Substitutions in a nanobody designed against a DUF1203 protein

The starting design was a nanobody (VHH) that sat with its CDR2 loop on a largely hydrophobic patch of the target, flanked by CDR1, while its framework and CDR3 lay along the target's C-terminal tail. The target was a DUF1203 domain-containing protein from uncultured Litoreibacter sp. All structures here were modeled, and every binding outcome was predicted from those models rather than measured.

Target sequence: MTFQIHGLPAKAFEPLFDLSDAELAKRQITRCNADADQGYPCRITLSEAAKGDALLLLNFEHLPFATSYRASHAIYVSEGAQDRAIKPGEIPQSLKFRPLSLRAFKADGYMNDADLADQDTVSEKLTEMLSDPSVAFVHIHNAKHGCYAALATRSGEFETAWRGQDPHGLAQS

Starting nanobody: EVQLVESGGGLVQAGGSLRLSCVASGIGANLYNAAWYRQPPGNERDWVATIYYGLLFYADSVKGRFTVSRDNAKNTLYLQMNSLEPEDTATYYCWDSSRRIWGQGTLVTVSS

In silico complex, binder last:
Amino acid sequence: MTFQIHGLPAKAFEPLFDLSDAELAKRQITRCNADADQGYPCRITLSEAAKGDALLLLNFEHLPFATSYRASHAIYVSEGAQDRAIKPGEIPQSLKFRPLSLRAFKADGYMNDADLADQDTVSEKLTEMLSDPSVAFVHIHNAKHGCYAALATRSGEFETAWRGQDPHGLAQS
Amino acid sequence: EVQLVESGGGLVQAGGSLRLSCVASGIGANLYNAAWYRQPPGNERDWVATIYYGLLFYADSVKGRFTVSRDNAKNTLYLQMNSLEPEDTATYYCWDSSRRIWGQGTLVTVSS
């Protein structure tokens, strides 16, 4: 079994890139520039922004399921970012130099397991979590600040149909 | 700001197929976290299917017959419905999970 890590799709954020600072502020989004070559991990490319790069800081609901685990957090996305293909087994640059929190979820959005990792252990721990067939996906967070970093799945499952319950809990009776 | 408009509903015979569309419009509109629900006449709303980025979840009653897909360029979510049965008769609604908004619905009637 091989895992694959996924960034957020650029198309989800592209309309924000054309907005003025005033329009962004109405949506509680801040445009800023990286003041260093580290500390600004883009969630689209899963790479650190370079010093001087423009980014958006926004609240992102990374687990919008109707469970006790529903969650959002502040994230950076680089202005003008484009999708990046991440190969099976690849650990993207933005995950390599920081402690990580791994959170395994079942298809219904309830947490199955959790563990801590770093660049040396994350591959083994993702493989172990995703070897459990009840795990549908794993969220990777920065362990220090708690912010959502990336999604991990089994390779080839990103368009796999799951049987499940209503993840949003909006069906009646 | 963001609006969802479903279309493609209509009358179809049992065993037939139909493709529904949900177009998201407005600044920041997208359908990466979205779902289809349906409300049969005189009954409660049922869950049909959910897309969470590339992960697809289906109600047992529709799995194997219905397929969700997304066209990122058109900002459109599709529901391909095959092997339709009279019990699939309902108003079908698109739901944007990120903004918690509904479309207005499109009626599907399956005759025997």
């Amino acid at each position: 079994m091989t895992f694959q890590i996924h960034g957020l799709p650029a198309k989800a954020f592209e309309p924000l890139f054309d907005l003025s600072d005033a329009e962004l502020a109405k949506r509680q989004i801040t445009r800023c520039n990286a003041d260093a070559d580290q500390g600004y991990p883009c969630r689209i490319t899963l790479s650190e922004a370079a010093k001087g790069d423009a980014l958006l800081l926004l609240n992102f609901e990374h687990l919008p399921f109707a469970t006790s685990y529903r969650a959002s957090h502040a994230i950076y996305v680089s202005e003008g970012a484009q999708d990046r293909a991440i190969k099976p087994g690849e650990i993207p640059q933005s995950l390599k130099f920081r402690p990580l929190s791994l959170r395994a979820f079942k298809a219904d959005g309830y947490m199955n397991d959790a563990d801590l990792a770093d660049q040396d252990t994350v591959s083994e721990k993702l493989t172990e979590m995703l070897s459990d067939p009840s795990v549908a996906f794993v969220h990777i967070h920065n362990a220090k600040h708690g912010c959502y970093a990336a999604l991990a799945t089994r390779s080839g499952e990103f368009e796999t149909a799951w049987r499940g319950q209503d993840p949003h809990g909006l069906a009646q009776s | 700001e963001v609006q969802l408009v479903e279309s493609g509903g209509g009358l179809v015979q049992a065993g037939g197929s139909l493709r529904l569309s949900c177009v998201a419009s407005g600044i920041g509109a997208n359908l990466y976290n979205a779902a289809w629900y349906r409300q049969p006449p005189g009954n409660e709303r049922d869950w049909v299917a959910t897309i969470y980025y590339g992960l697809l979840f289906y109600a047992d009653s529709v799995k194997g017959r219905f397929t969700v897909s997304r066209d990122n360029a058109k900002n459109t979510l599709y529901l391909q419905m095959n092997s339709l049965e009279p019990e699939d008769t309902a108003t079908y609604y698109c739901w944007d999970s990120s903004r918690r908004i509904w479309g207005q619905g499109t009626l599907v009637t399956v005759s025997s």

Numbering is sequential along each chain and follows no antibody scheme. The binder's Tyr52 lay among target Pro64, Phe65 and Phe137, while its Tyr37, Trp47, Trp95 and Trp102 met the tail between Gly164 and Ala171. Each round modified the best design so far, called the reference, and was judged against it.

In round 1, changing binder arginine 100 to tyrosine gave a design that ranked worse. The CDR3 arginine had formed a salt bridge with target Glu61, despite lying near the positive charge of target Arg70. Tyrosine offered Glu61 only a neutral hydrogen bond, so the salt bridge was probably worth more than any relief from repulsion.

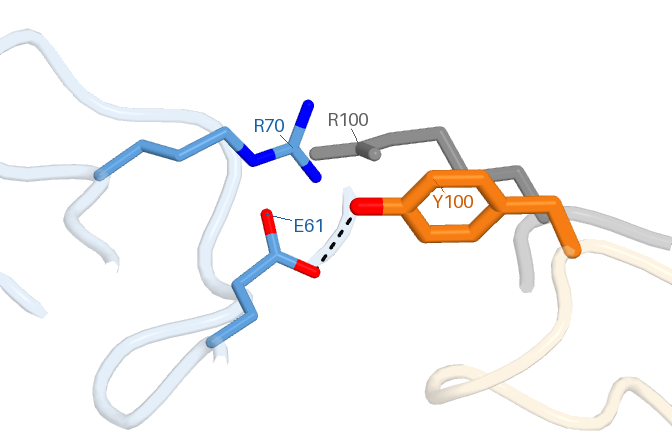
Arginine 100 (old side chain, gray) to tyrosine (new, orange), with target Glu61 and Arg70 in blue. Throughout, dashed lines are the polar contacts of just the one model drawn; a bond that most other predictions lack is treated as absent in the text.

Round 2 combined asparagine 30 to aspartate with tyrosine 32 to arginine, and ranked far worse. Position 30 rested on target Ala12 in both forms. Tyr32 had covered target Pro9, Lys11 and Ala12, whereas arginine reached Ala12 and Phe60. Losing a ring against proline may have hurt, but this round could not separate the two CDR1 changes.

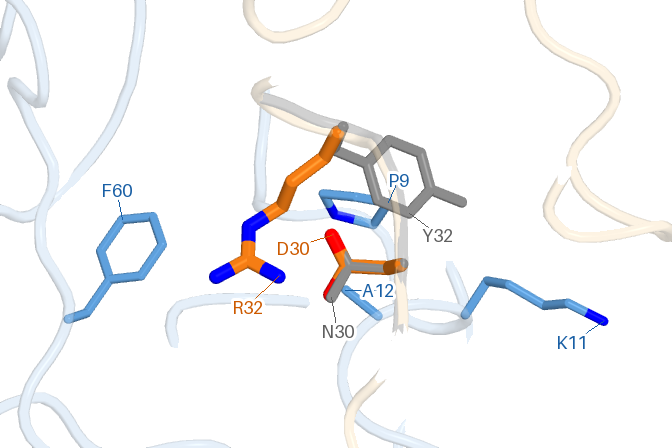
Asparagine 30 to aspartate and tyrosine 32 to arginine, with target Pro9, Lys11, Ala12 and Phe60.

Round 3, tyrosine 52 to alanine, underperformed heavily in silico. Besides its nonpolar contacts, the tyrosine had hydrogen-bonded to target His139 and the backbone of His62. A methyl group can neither fill that space nor make those bonds, which plausibly explains why the variant could not be placed reliably on the target.

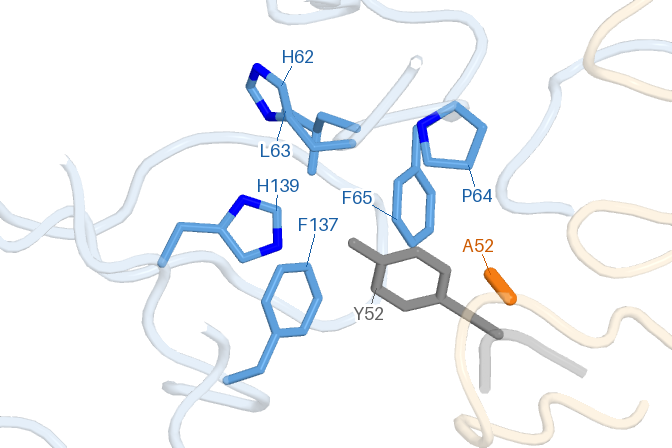
Tyrosine 52 to alanine, with target His62, Pro64, Phe65, Phe137 and His139.

Isoleucine 27 to valine, in round 4, ranked about level with the reference and was not kept. Isoleucine had leaned on target Leu19, while the shorter valine only grazed Pro15. The Leu19 contact seemed to contribute little.

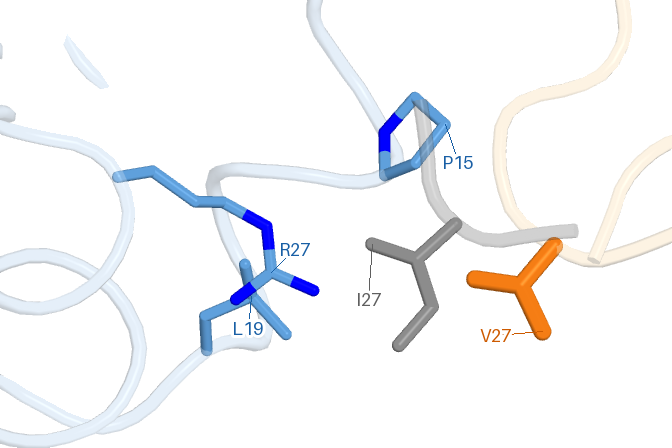
Isoleucine 27 to valine, with target Pro15, Leu19 and Arg27.

Round 5 changed leucine 55 to tryptophan and ranked far worse. Leucine had fitted against target Phe137 and Thr153, and without it the model found no dependable binding arrangement. The indole was probably too bulky for this spot, although also hydrophobic.

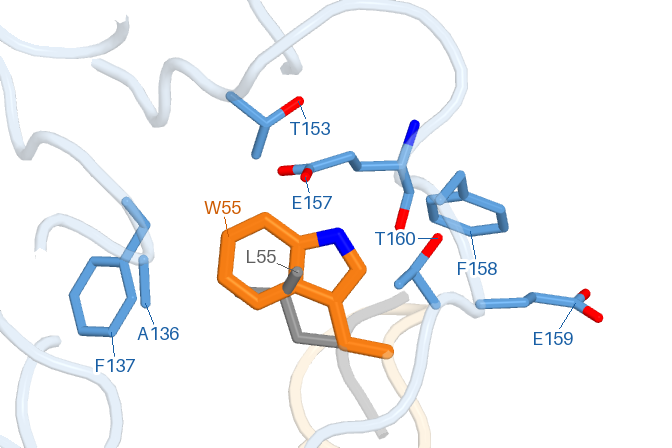
Leucine 55 to tryptophan, with target Phe137, Thr153, Glu157 and Phe158.

In round 6, tyrosine 32 to arginine on its own ranked far worse. Where tyrosine had lain over target Pro9, Lys11 and Ala12, arginine left the binder's whole placement uncertain. This substitution was thus enough for a large setback without Asp30, perhaps because a flexible, charged chain is a poor replacement for a flat ring.

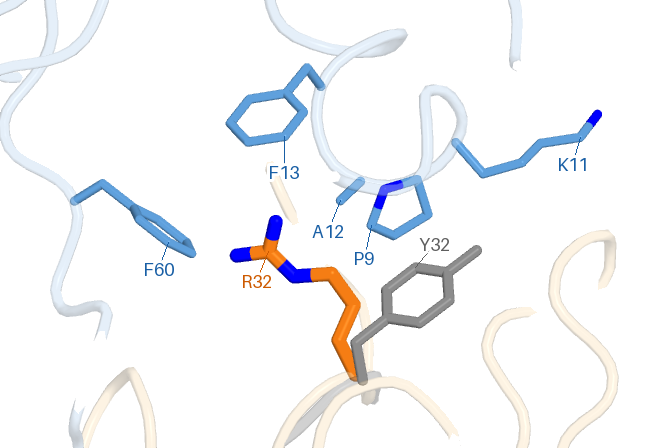
Tyrosine 32 to arginine, with target Pro9, Lys11, Ala12 and Phe60.

Round 7 paired tyrosine 32 to histidine with phenylalanine 57 to arginine, and underperformed by a wide margin in silico. Phe57 had been surrounded by target Phe65, Ala107, Trp162 and Pro167, a nonpolar setting likely to resist a charge. No trustworthy pose emerged, however, and the simultaneous loss of Tyr32 left the cause unresolved.

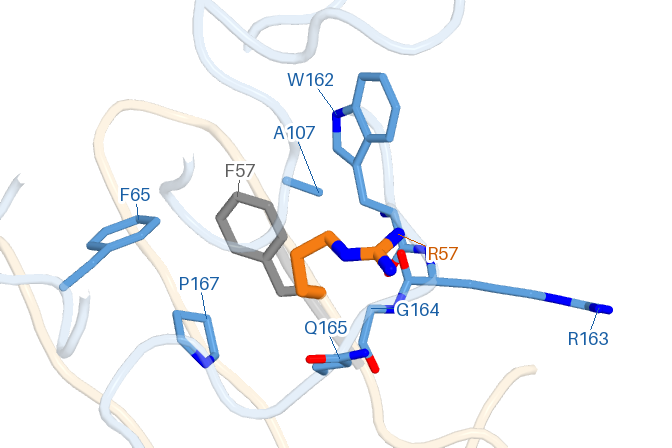
Phenylalanine 57 to arginine, with the variant laid onto the earlier design's pose beside target Phe65, Ala107, Trp162 and Pro167.

Tyrosine 32 to serine and leucine 56 to isoleucine together ranked worse in round 8. The binder took a different pose, with Ser32 against target Pro167, away from the tyrosine's former partners. Leu56 had shared a main-chain hydrogen bond with target Trp162, but Ile56 merely brushed Ala161. Either substitution could have driven the rearrangement.

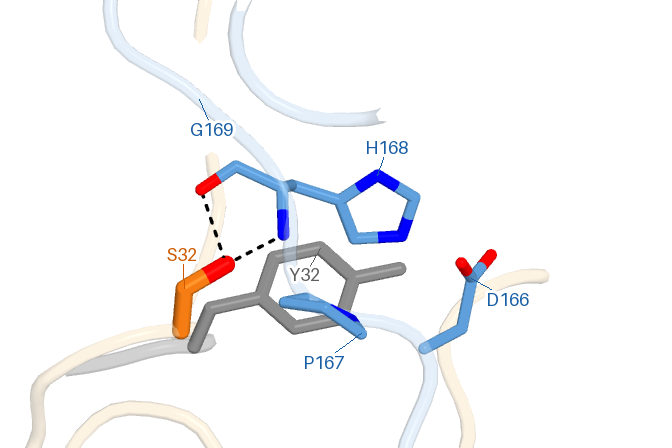
Tyrosine 32 to serine, with the old binder laid onto the new pose near target Asp166, Pro167 and His168.

Round 9 took tyrosine 32 to aspartate, and the design ranked far worse. Aspartate found no lasting partner, and the pose shifted. The binder's Asn30, Tyr37 and Leu55 lost contact with target Ala12, Ala171 and Phe137, respectively, although its Arg100 came to rest on target Arg70. The tyrosine apparently helped seat distant parts of the interface.

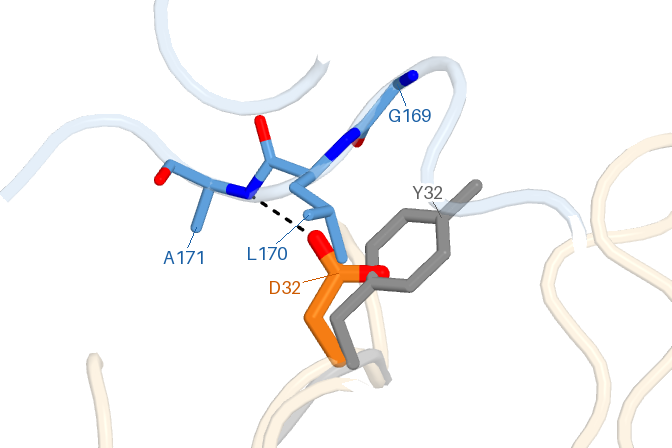
Tyrosine 32 to aspartate, with the old binder laid onto the new pose near target Gly169, Leu170 and Ala171.

Round 10 took phenylalanine 57 to leucine, and the design ranked far better, becoming the reference. Leucine kept target Phe65 and Ala107, gave up Trp162 and Pro167, and gained Phe137. The binder adopted a different pose, in which its Leu56 no longer bonded to Trp162. The smaller, branched side chain may have let CDR2 settle more snugly against the target's phenylalanines, though local fit could not be separated from the wider movement.

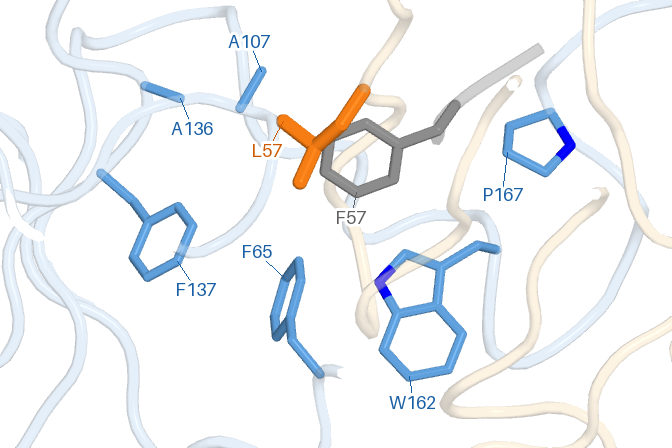
Phenylalanine 57 to leucine, with target Phe65, Ala107, Phe137, Trp162 and Pro167.

Leucine 56 to lysine, in round 11, outperformed that reference in silico and was carried forward alongside Leu57. Leu56 had been left without a stable target contact, whereas lysine formed a salt bridge with target Glu159 as the pose shifted. Giving an idle position a complementary charge was the likely benefit.

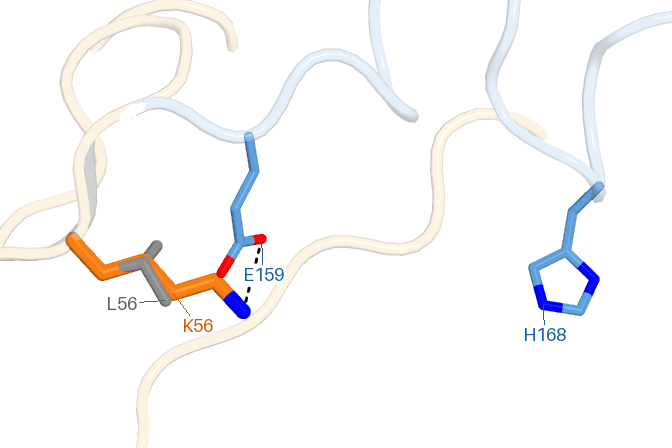
Leucine 56 to lysine, with target Glu159 and His168.

With tyrosine 32 to histidine, round 12 ranked worse. In the reference, Tyr32 now lay against target Ala12 and Trp162. Histidine only skimmed Asp166 and His168, suggesting that a smaller, more polar ring could not supply the same packing.

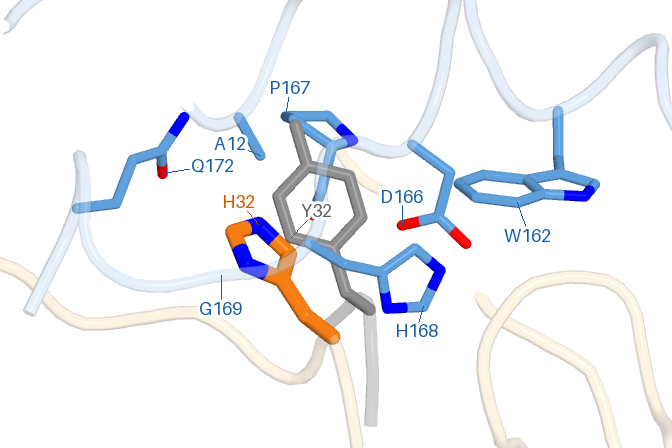
Tyrosine 32 to histidine, with target Ala12, Trp162, Asp166 and His168.

Round 13 introduced alanine 34 to methionine and tryptophan 95 to tyrosine, and ranked better, so both joined the reference. Trp95 by then made only glancing contact with target Ala66. Tyr95 hydrogen-bonded to target Arg70, which also gained a bond to the backbone of binder Ser97. Position 34 had no consistent target contact in either form. The new polar bonds offer an explanation, but an effect of methionine within the nanobody could not be excluded.

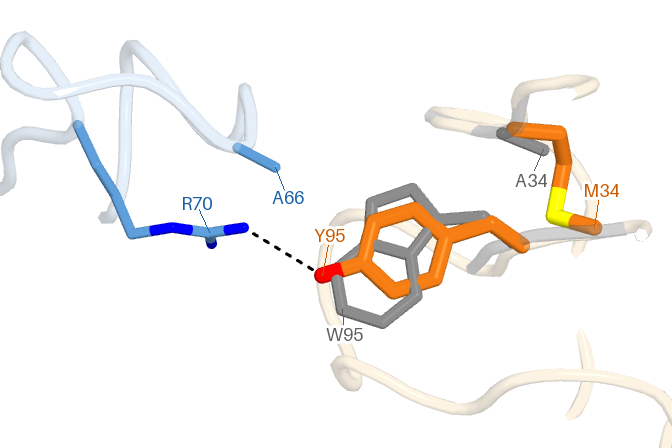
Alanine 34 to methionine and tryptophan 95 to tyrosine, with target Ala66 and Arg70.

In round 14, glycine 28 to isoleucine left the ranking essentially unchanged, and the reference stood. Neither residue steadily engaged the target, so the added hydrophobic surface presumably had nothing to cover.

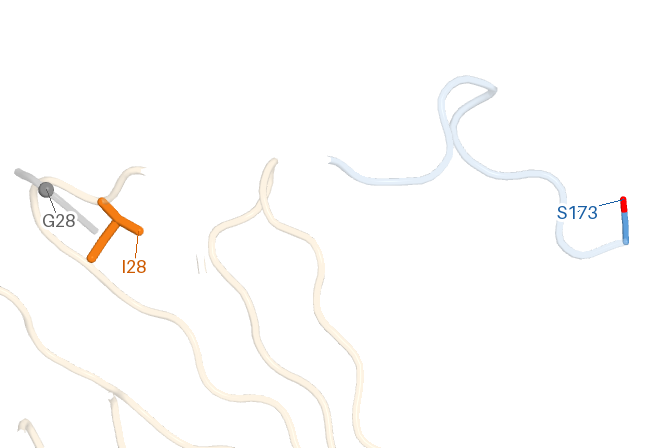
Glycine 28 to isoleucine, with target Ser173.

Round 15, tyrosine 32 to glycine with glycine 54 to arginine, underperformed in silico. Arg54 preserved the main-chain bond to target Glu159, added hydrogen bonds to the target backbone, packed along Phe158, Trp162 and Pro167, and formed a salt bridge with Asp166. Gly32, however, scarcely reached target Gly169, whereas tyrosine had covered Pro9, Ala12 and Trp162. Losing the ring may have outweighed the gains, though Arg54 was never tested alone and its extra contacts need not have helped.

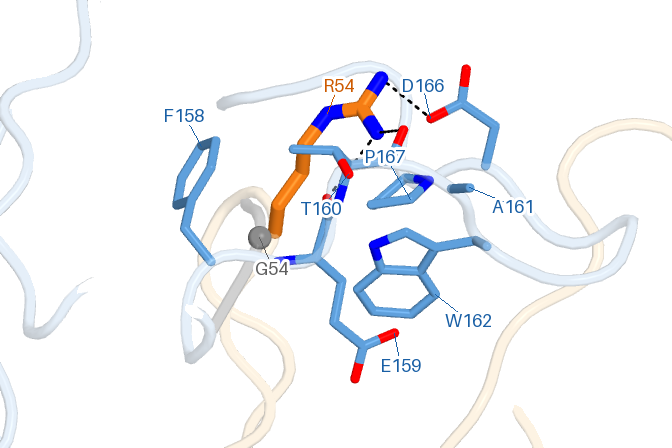
Glycine 54 to arginine, with target Phe158, Glu159, Trp162, Asp166 and Pro167.

Tyrosine 52 to lysine ranked far worse in round 16. Lysine retained the hydrogen bonds to target His62 and His139 and still touched Phe65 and Phe137, but it lost Pro64 and Leu151. Nearby, binder Leu55 exchanged target Glu157 and Phe158 for Leu151. Together with the alanine result, this suggested that the site needed the ring's shape and bulk, and that hydrogen bonds alone were insufficient. Burying a charge may have added to the cost.

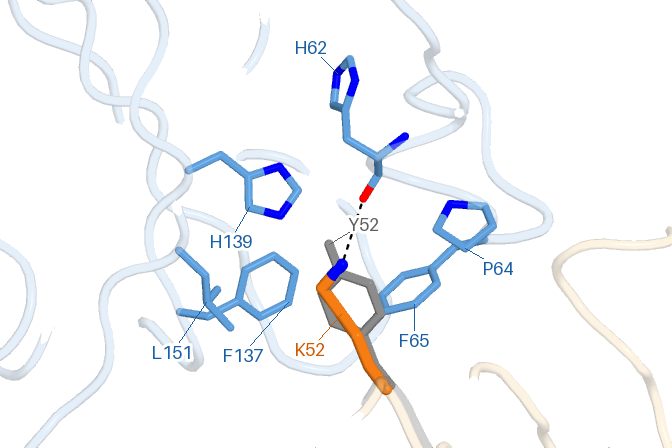
Tyrosine 52 to lysine, with target His62, Pro64, Phe65, Phe137, His139 and Leu151.

Round 17 coupled glycine 54 to serine with arginine 100 to glycine and underperformed sharply in silico. Ser54 kept the main-chain bond to target Glu159 and added contacts there and with Phe158 and Trp162. Gly100 lost both the salt bridge to target Glu61 and the packing against target Arg70. That loss was a plausible cause, in line with round 1, although serine may have shared responsibility.

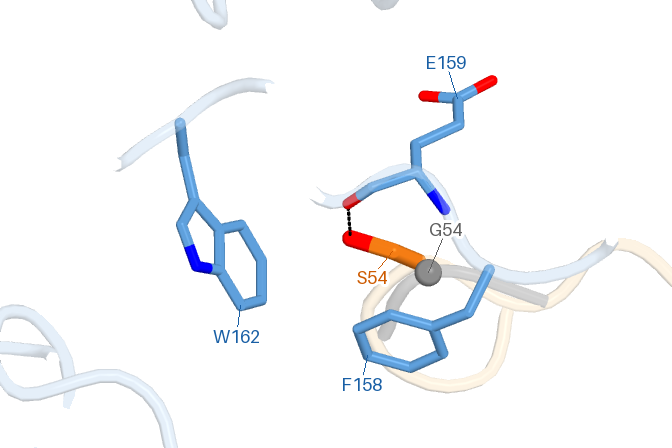
Glycine 54 to serine, with target Phe158, Glu159 and Trp162.

In round 18, tyrosine 53 to tryptophan ranked on a par with the reference and was not adopted. Tyrosine had touched target Pro9 and Phe158, and tryptophan extended this to Leu8, Ala12, Phe60 and Trp162. The contacts did not explain why the broader footprint brought no gain.

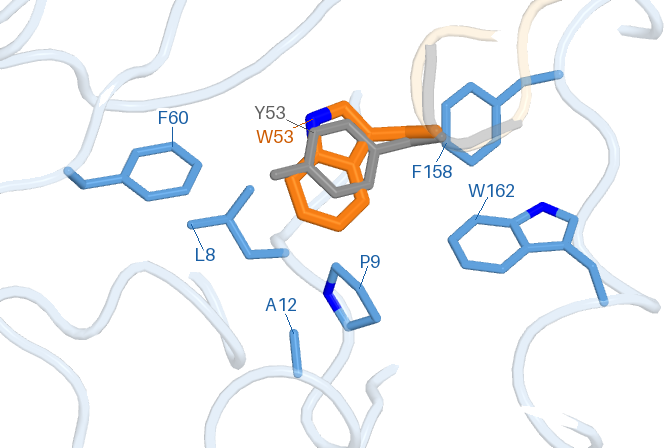
Tyrosine 53 to tryptophan, with target Leu8, Pro9, Ala12, Phe60, Phe158 and Trp162.

The best design overall came from round 13 and carried alanine 34 to methionine, leucine 56 to lysine, phenylalanine 57 to leucine and tryptophan 95 to tyrosine. It ranked far better than the start, and its interface was predicted with confidence.

Final nanobody: EVQLVESGGGLVQAGGSLRLSCVASGIGANLYNMAWYRQPPGNERDWVATIYYGLKLYADSVKGRFTVSRDNAKNTLYLQMNSLEPEDTATYYCYDSSRRIWGQGTLVTVSS

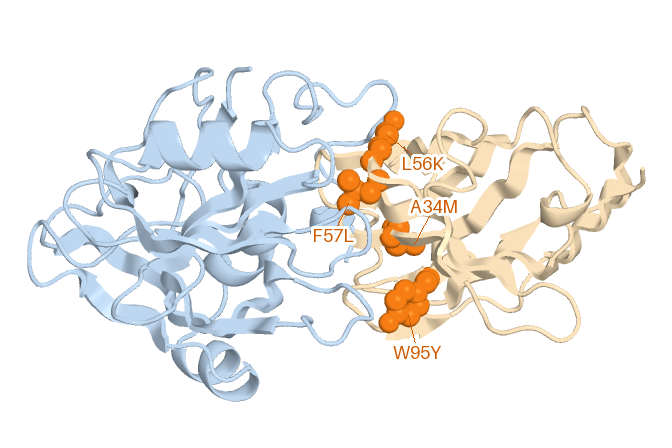
The whole final complex, with the target in pale blue, the binder in pale orange and the side chains that differ from the start as orange spheres.

Against this target, the predictions favored an interface carried by CDR2 on the patch around target Phe65 and Phe137. Binder position 52 called for tyrosine, which combined aromatic packing with hydrogen bonds to target His62 and His139. Positions 55 and 57 were best served by leucine, a medium-sized hydrophobic side chain. In CDR1, position 32 favored tyrosine against target Pro9, Ala12 and Trp162, and every design that replaced it ranked lower.

Around that core, the predictions favored complementary polar partners: binder Lys56 for target Glu159, binder Arg100 for target Glu61, and binder Tyr95, tested only together with Met34, for target Arg70. They argued against large aromatics at binder positions 55 and 57, small or charged replacements at 32 and 52, and removing the positive charge at 100. The substitutions tried at 27, 28 and 53 were tolerated without benefit, and a larger contact area did not by itself improve predicted binding.